Designing a minibinder against restriction endonuclease subunit S

A phenylalanine on a surface loop marked the site on the target, restriction endonuclease subunit S from Eubacteriales. Beside it lay a short helix with exposed nonpolar side chains, and around it were polar loops and several lysines. The starting binder, 84 residues long, met this surface with its second and third helices. Nothing was measured experimentally; all structures and binding effects were computational predictions.

Target sequence, possibly one domain of the protein: MNELTANTDKKLKHILAEPIVLGASISPAEFDESGNAYYVSMATIKTLEIELDDTQLVSDRYFKKKKDDKSVQMYDIIIARSGVAIGKSAIIKDDFEGIFADFTMRIRIDNTKYNPIFTYYYIRTKYFQYLIEVYKKGLQNQNIFPIVLKEFPIPDIALSEQAKIVAKIQNTLAKQDNIKEEIEHLRNQIDETILHIIRE

Starting binder sequence: SRAIYNEFFEDVNNRGDKAVDKYGDDDPEFKRKVVDLRHIYVDGFADVIKFLGLDDEELIEAADELLAFFQDDLQDIVEEQLNQ

Structure prediction before any mutation:
Amino acid sequence: MNELTANTDKKLKHILAEPIVLGASISPAEFDESGNAYYVSMATIKTLEIELDDTQLVSDRYFKKKKDDKSVQMYDIIIARSGVAIGKSAIIKDDFEGIFADFTMRIRIDNTKYNPIFTYYYIRTKYFQYLIEVYKKGLQNQNIFPIVLKEFPIPDIALSEQAKIVAKIQNTLAKQDNIKEEIEHLRNQIDETILHIIRE
Amino acid sequence: SRAIYNEFFEDVNNRGDKAVDKYGDDDPEFKRKVVDLRHIYVDGFADVIKFLGLDDEELIEAADELLAFFQDDLQDIVEEQLNQ
Repeated sequence: MNELTANTDKKLKHILAEPIVLGASISPAEFDESGNAYYVSMATIKTLEIELDDTQLVSDRYFKKKKDDKSVQMYDIIIARSGVAIGKSAIIKDDFEGIFADFTMRIRIDNTKYNPIFTYYYIRTKYFQYLIEVYKKGLQNQNIFPIVLKEFPIPDIALSEQAKIVAKIQNTLAKQDNIKEEIEHLRNQIDETILHIIRE
Repeated sequence: SRAIYNEFFEDVNNRGDKAVDKYGDDDPEFKRKVVDLRHIYVDGFADVIKFLGLDDEELIEAADELLAFFQDDLQDIVEEQLNQ
């Protein structure tokens, strides 16, 4: 039992707005560059965000068929349920239409009970990921199902404290992004300086 | 608990067999996808039994939940076959 959950009876299932839902498969024929919705897959899940630039669009017909049960909305958490990527996750922070992929699960948090962004950050911690790694070592077919995942412990922390933690983490990430922008700007200046020198 | 596992195994196999009979059209790739899906869920239920220590009532509920997920995934495979 980790330090965050040592004295808690709270489990993931207790903070869900709905039961965990499995994603939808897609045939290659349903990818359509003229479509209006994205196929959210393990390939589009990056460290802290979904990368839409590399994400394929689906046909309007496929989206219409799947949207009632398999669409995403703001603050949904999408987590991989199969293979070496089990536990890899992203939270929906942008306003877009999407269907989440078959080897992923949708976790929709009841925001009257827990902050979805806090829950996502906890899922990303070494504490939650350790629970996944322990479970994975016993699997025959590297798959985890909602019935197991929903039983994982979560920290028993008041909503007001969750909001404070989220604000601290978001402030730190914003500082990190500013530094990355400064580095990219400096690199572009160096490239232009070298190009000017070589052309002369 | 063994009887519950065996019933789940039979349910998964029967639903897979029906799908292959109705939509398979002698397509070995479709048959392979259905067989692979059966193995995922049968092994998955065995893993649930091993790690959760469920009583018989909880095992029946787990089997029902996994069977519903199996059917959802199976329906996706069938829809892909129909769109060929």

Each design was made from the current lead, initially the starting binder, and compared with it. The first design was K50R+L66F. On the binder's second helix, K50 had hydrogen-bonded to the backbone of target G138, and on the third, L66 had rested against target F145. The pair presumably made the binder inferior to the current lead. No reliable bound arrangement emerged, and the loss could not be assigned to either mutation.

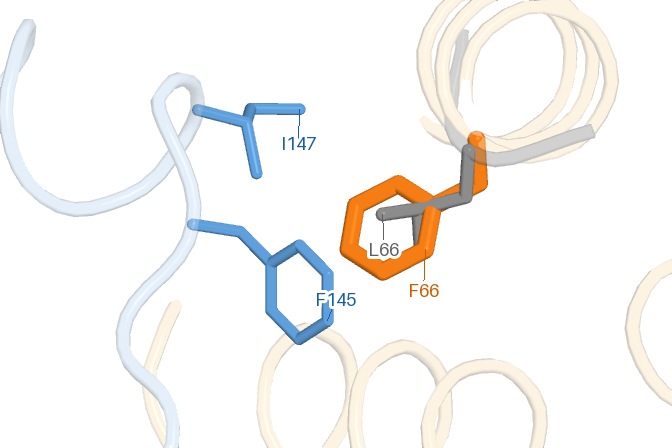
L66F near target F145 and I147, with the old side chain in gray, the new one in orange and target residues in blue. The close-ups each come from a single predicted structure, whose polar contacts are dashed; the text follows the consensus of the predictions, so the two can differ.

F9K+F51L changed F9, a first-helix residue with no steady target contact, and F51, a second-helix residue lying against target Y135. Predicted binding worsened. K9 made no lasting contact either, while L51 touched Y135 and G138, and binder E65 lost its packing on target I147. The missing aromatic ring was a possible cause, although the two mutations were not separated here.

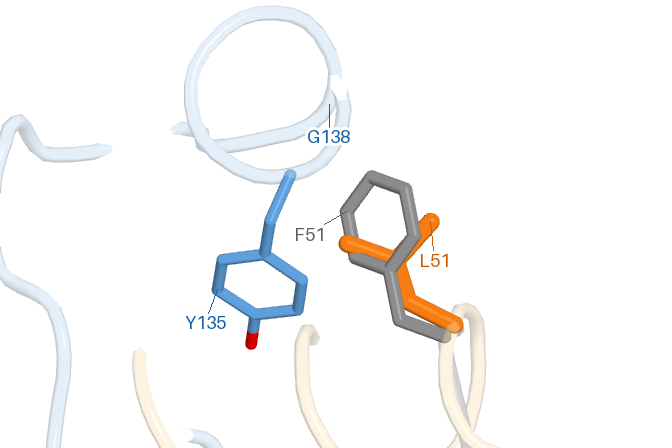
F51L beside target Y135 and G138.

F51I changed only the binder residue facing target Y135. Predicted affinity went down. Isoleucine still reached the tyrosine, which suggested that a branched aliphatic group was a poor substitute for a broad, flat ring.

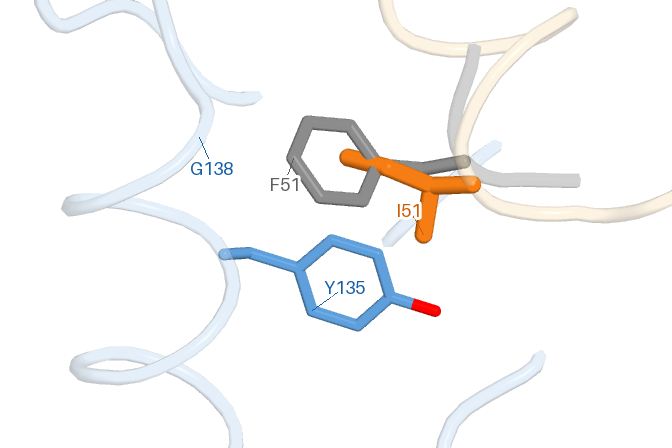
F51I beside target Y135 and G138.

F51Q put a polar amide in place of that same ring against target Y135. This presumably left the binder weaker than the current lead. The complex could not be modelled with confidence, and the loss of aromatic packing was again a plausible reason.

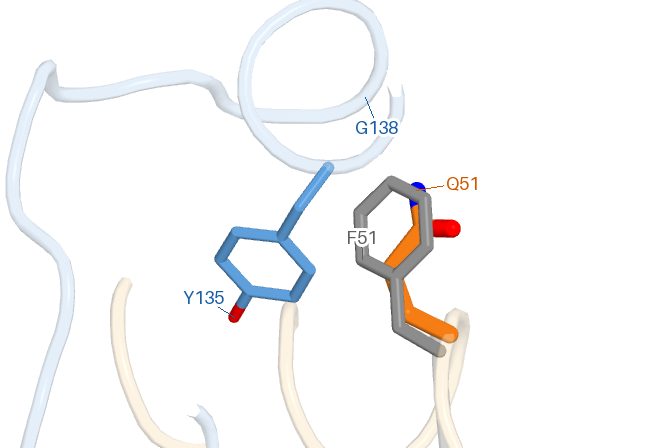
F51Q near target Y135 and G138.

D47W replaced a second-helix aspartate that had touched target L139 and hydrogen-bonded to the backbone of Q140. Predicted binding worsened sharply, and no dependable binding mode was found. Tryptophan cannot accept a hydrogen bond as a carboxylate does, and its bulk probably fitted badly against the loop.

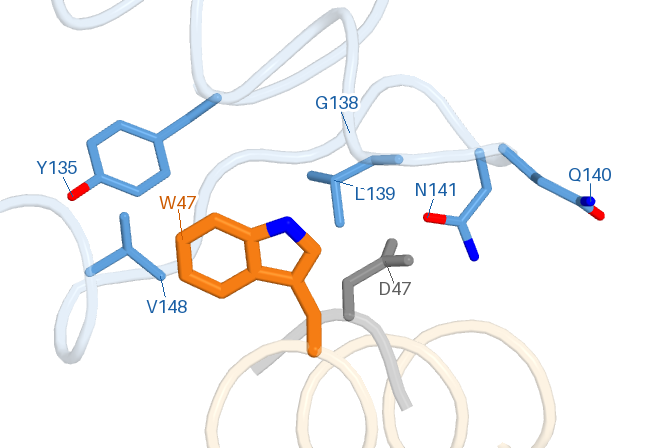
D47W among target Y135, G138, L139, Q140, N141 and V148.

E65V altered a third-helix glutamate that had both packed against target I147 and formed a salt bridge with K150. Predicted affinity fell steeply, and the binder's placement became uncertain. Valine lacks the charge and reach to pair with the lysine, which may have accounted for the loss.

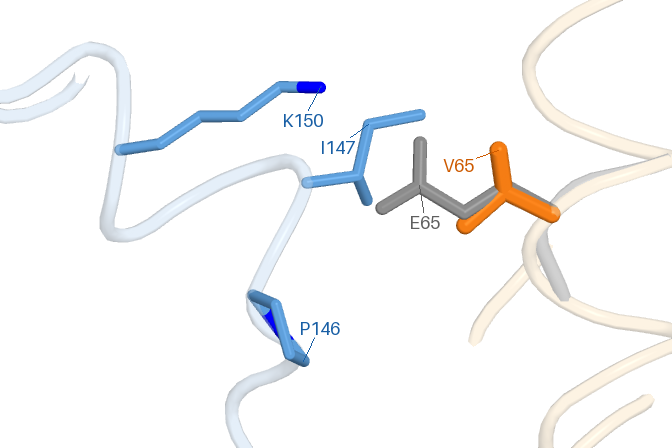
E65V, laid onto the earlier design's pose, near target P146, I147 and K150.

N83D changed an asparagine near the binder's C-terminus that had hydrogen-bonded to target E30. It presumably made the binder superior, and this design became the current lead. The new aspartate sat close to the like charge of E30, normally an unfavorable arrangement, while binder D76 gained a hydrogen bond to target S25. These contacts did not clearly explain the improvement.

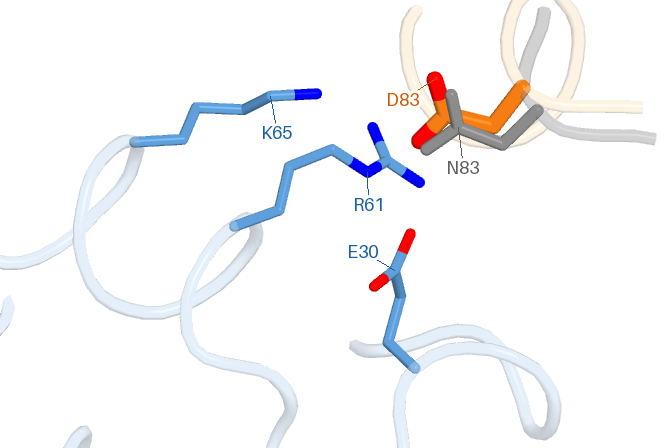
N83D near target E30, R61 and K65.

E65M placed a long, flexible side chain where the binder's glutamate had met target I147 and K150. Modelled binding worsened greatly, with no trustworthy complex. Since methionine offered length and nonpolar surface yet fared poorly, as valine had, the negative charge seemed to be what mattered.

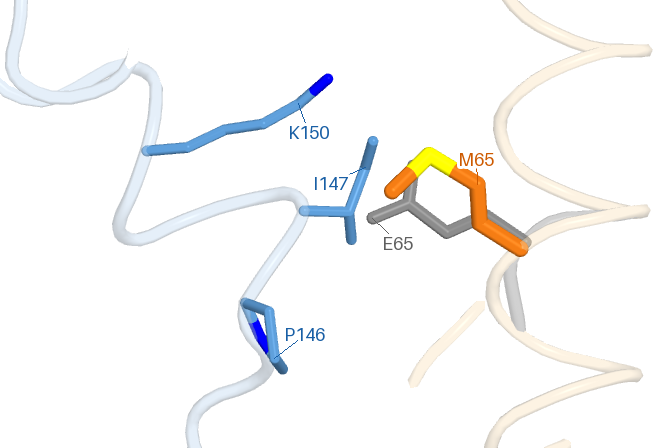
E65M near target P146, I147 and K150.

F51L, now made alone, exchanged the ring that lay against target Y135 for leucine. Predicted affinity dropped a long way. Leucine touched Y135 and G138, but touching was apparently not enough. All the replacements tried here were consistent with a preference for an aromatic partner for the tyrosine.

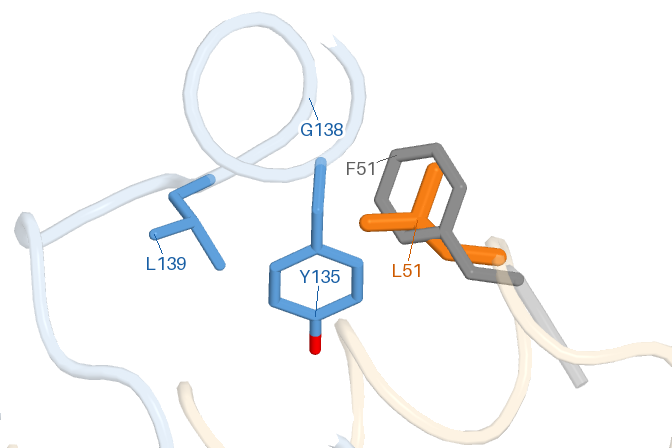
F51L beside target Y135, G138 and L139.

F69M replaced a third-helix ring that had packed against target L22 and P146. The resulting binder was expected to be inferior to the current lead. Methionine kept both partners and binder E80 gained a hydrogen bond to the backbone of target I26, but binder A62 lost contact with target I147. A flexible chain probably filled the space less well than a rigid ring.

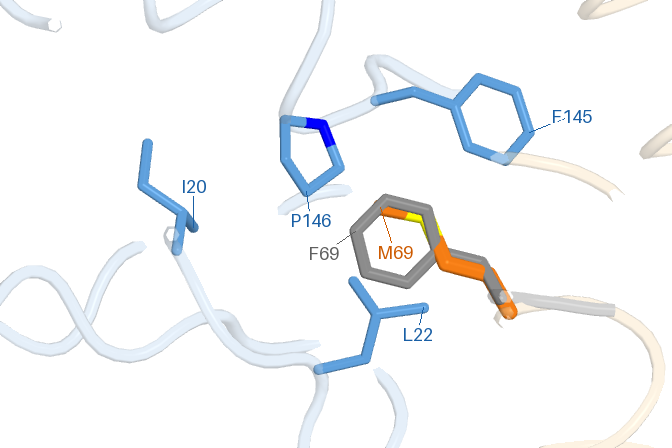
F69M among target I20, L22, F145 and P146.

L66Y enlarged the binder leucine that rested on target F145. Computed binding worsened markedly, and the binder found no well-defined position. The site may have had too little room for a ring, or no partner for a buried hydroxyl.

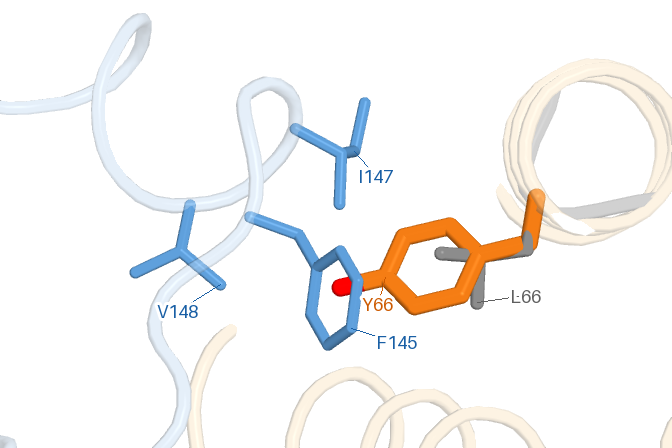
L66Y near target F145, I147 and V148.

V48A shortened a second-helix valine that, in the current lead, only grazed target I147 and V148. Predicted affinity went up, and the mutation was carried forward with N83D. Alanine packed against I147, and binder D47 gained a further hydrogen bond to target Q140. The smaller side chain, which also favors helix formation, may have let the helix settle closer.

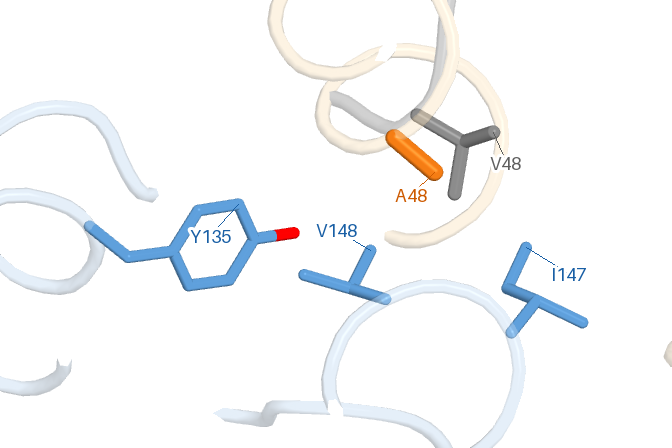
V48A near target Y135, I147 and V148.

F45V reduced a second-helix phenylalanine that had only brushed target I147. It presumably made the binder far inferior to the current lead. Valine held no steady target contact, and binder D47 lost its hydrogen bond to the backbone of target Q140. The ring may have supported the binder's own helix packing, a role its slight target contact would not reveal.

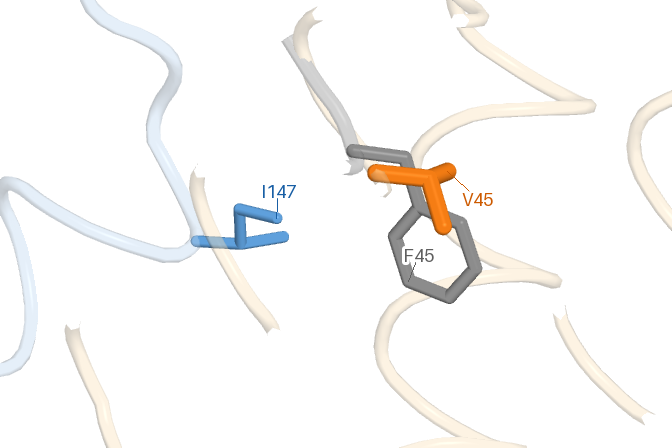
F45V near target I147.

I40E+L66F changed second-helix I40, which had lain against target N143 and F145, together with L66, which now touched F145 and I147. Predicted binding worsened. E40 formed a salt bridge with target R81 and a hydrogen bond to N143 while still touching F145, and F66 kept the leucine's partners. Binder L52 gained contact with I147, but A48 and E65 lost theirs, and binder D43 no longer packed on target Q140. Disturbed packing perhaps outweighed the new polar bonds, though neither mutation could be blamed alone.

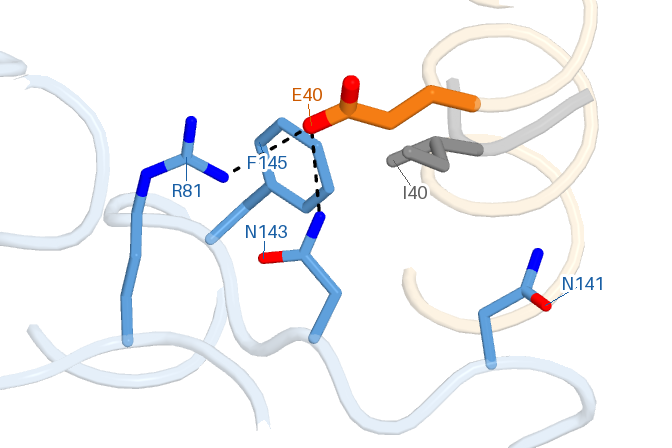
I40E among target R81, N141, N143 and F145.

L66M+D73Q altered the leucine against target F145 and I147 and a third-helix aspartate that had formed a salt bridge with target R81. Predicted affinity rose, and both mutations joined the current lead. M66 retained both partners, while Q73 hydrogen-bonded to R81 and also packed against target L22. Binder F45 gained packing on I147, and binder D76 lost packing on target S25. Methionine's flexibility and glutamine's extra reach could each have helped, but their effects were not separated.

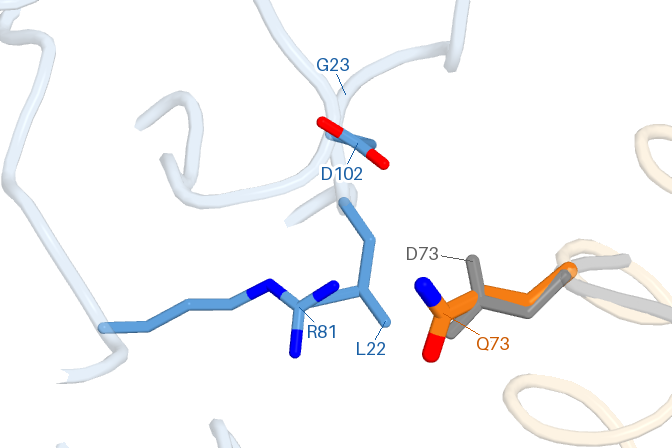
D73Q among target L22, G23, R81 and D102.

D43N neutralized a second-helix aspartate that had touched target Q140 and hydrogen-bonded to N141. It presumably left the binder on par with the current lead, and it was not kept. Asparagine retained the Q140 contact without the hydrogen bond, suggesting that this bond contributed little.

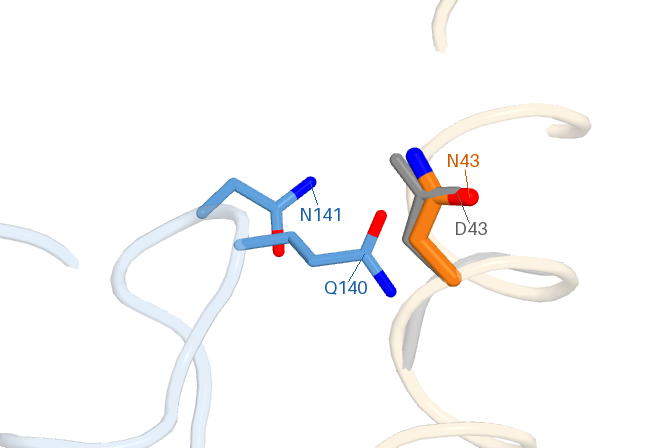
D43N beside target Q140 and N141.

E79Y+E80V replaced glutamates near the end of the third helix, where E79 had formed a salt bridge with target K66 and E80 had hydrogen-bonded to target S25. Predicted binding worsened. Y79 lay against target K65 and V80 against S27, but binder Q73 lost its contacts with L22 and R81, and binder D83 lost a salt bridge it had by then formed with K65. Together, the mutations seemed to trade useful polar pairing for packing on a surface poorly suited to it.

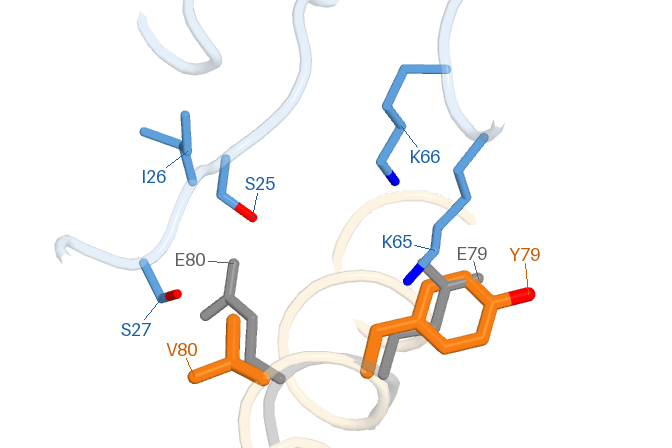
E79Y+E80V near target S25, I26, S27, K65 and K66.

The best design overall carried V48A+L66M+D73Q+N83D. Its interface was modelled with confidence, and it was predicted to bind far better than the starting binder.

Final binder sequence: SRAIYNEFFEDVNNRGDKAVDKYGDDDPEFKRKVVDLRHIYVDGFADAIKFLGLDDEELIEAADEMLAFFQDQLQDIVEEQLDQ

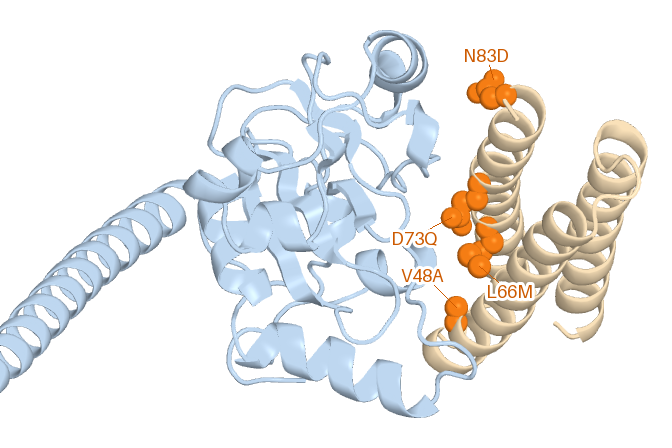
The whole final complex, with the target in pale blue, the binder in pale orange and side chains that differ from the start as orange spheres.

The predictions favored a closely fitted nonpolar center around target Y135, F145, P146 and I147. On the binder, this meant phenylalanine at 51 against Y135, at 69 against L22 and P146, and at 45 beside I147, with a small alanine at 48. Position 66 appeared to suit leucine or methionine, the latter tested only alongside Q73, whereas every design with a ring there fared worse.

Around that center, the predictions favored specific polar partners: binder D47 for the target's Q140 loop, E65 for K150, and Q73, in company with M66, for R81. They also favored an acidic end to the third helix, with binder D76, E79, E80 and D83 facing target S25, K65 and K66, while position 43 accepted either aspartate or asparagine. The changes to avoid were removing the phenylalanine rings, adding bulky rings at 47 or 66, and exchanging paired carboxylates for hydrophobic side chains.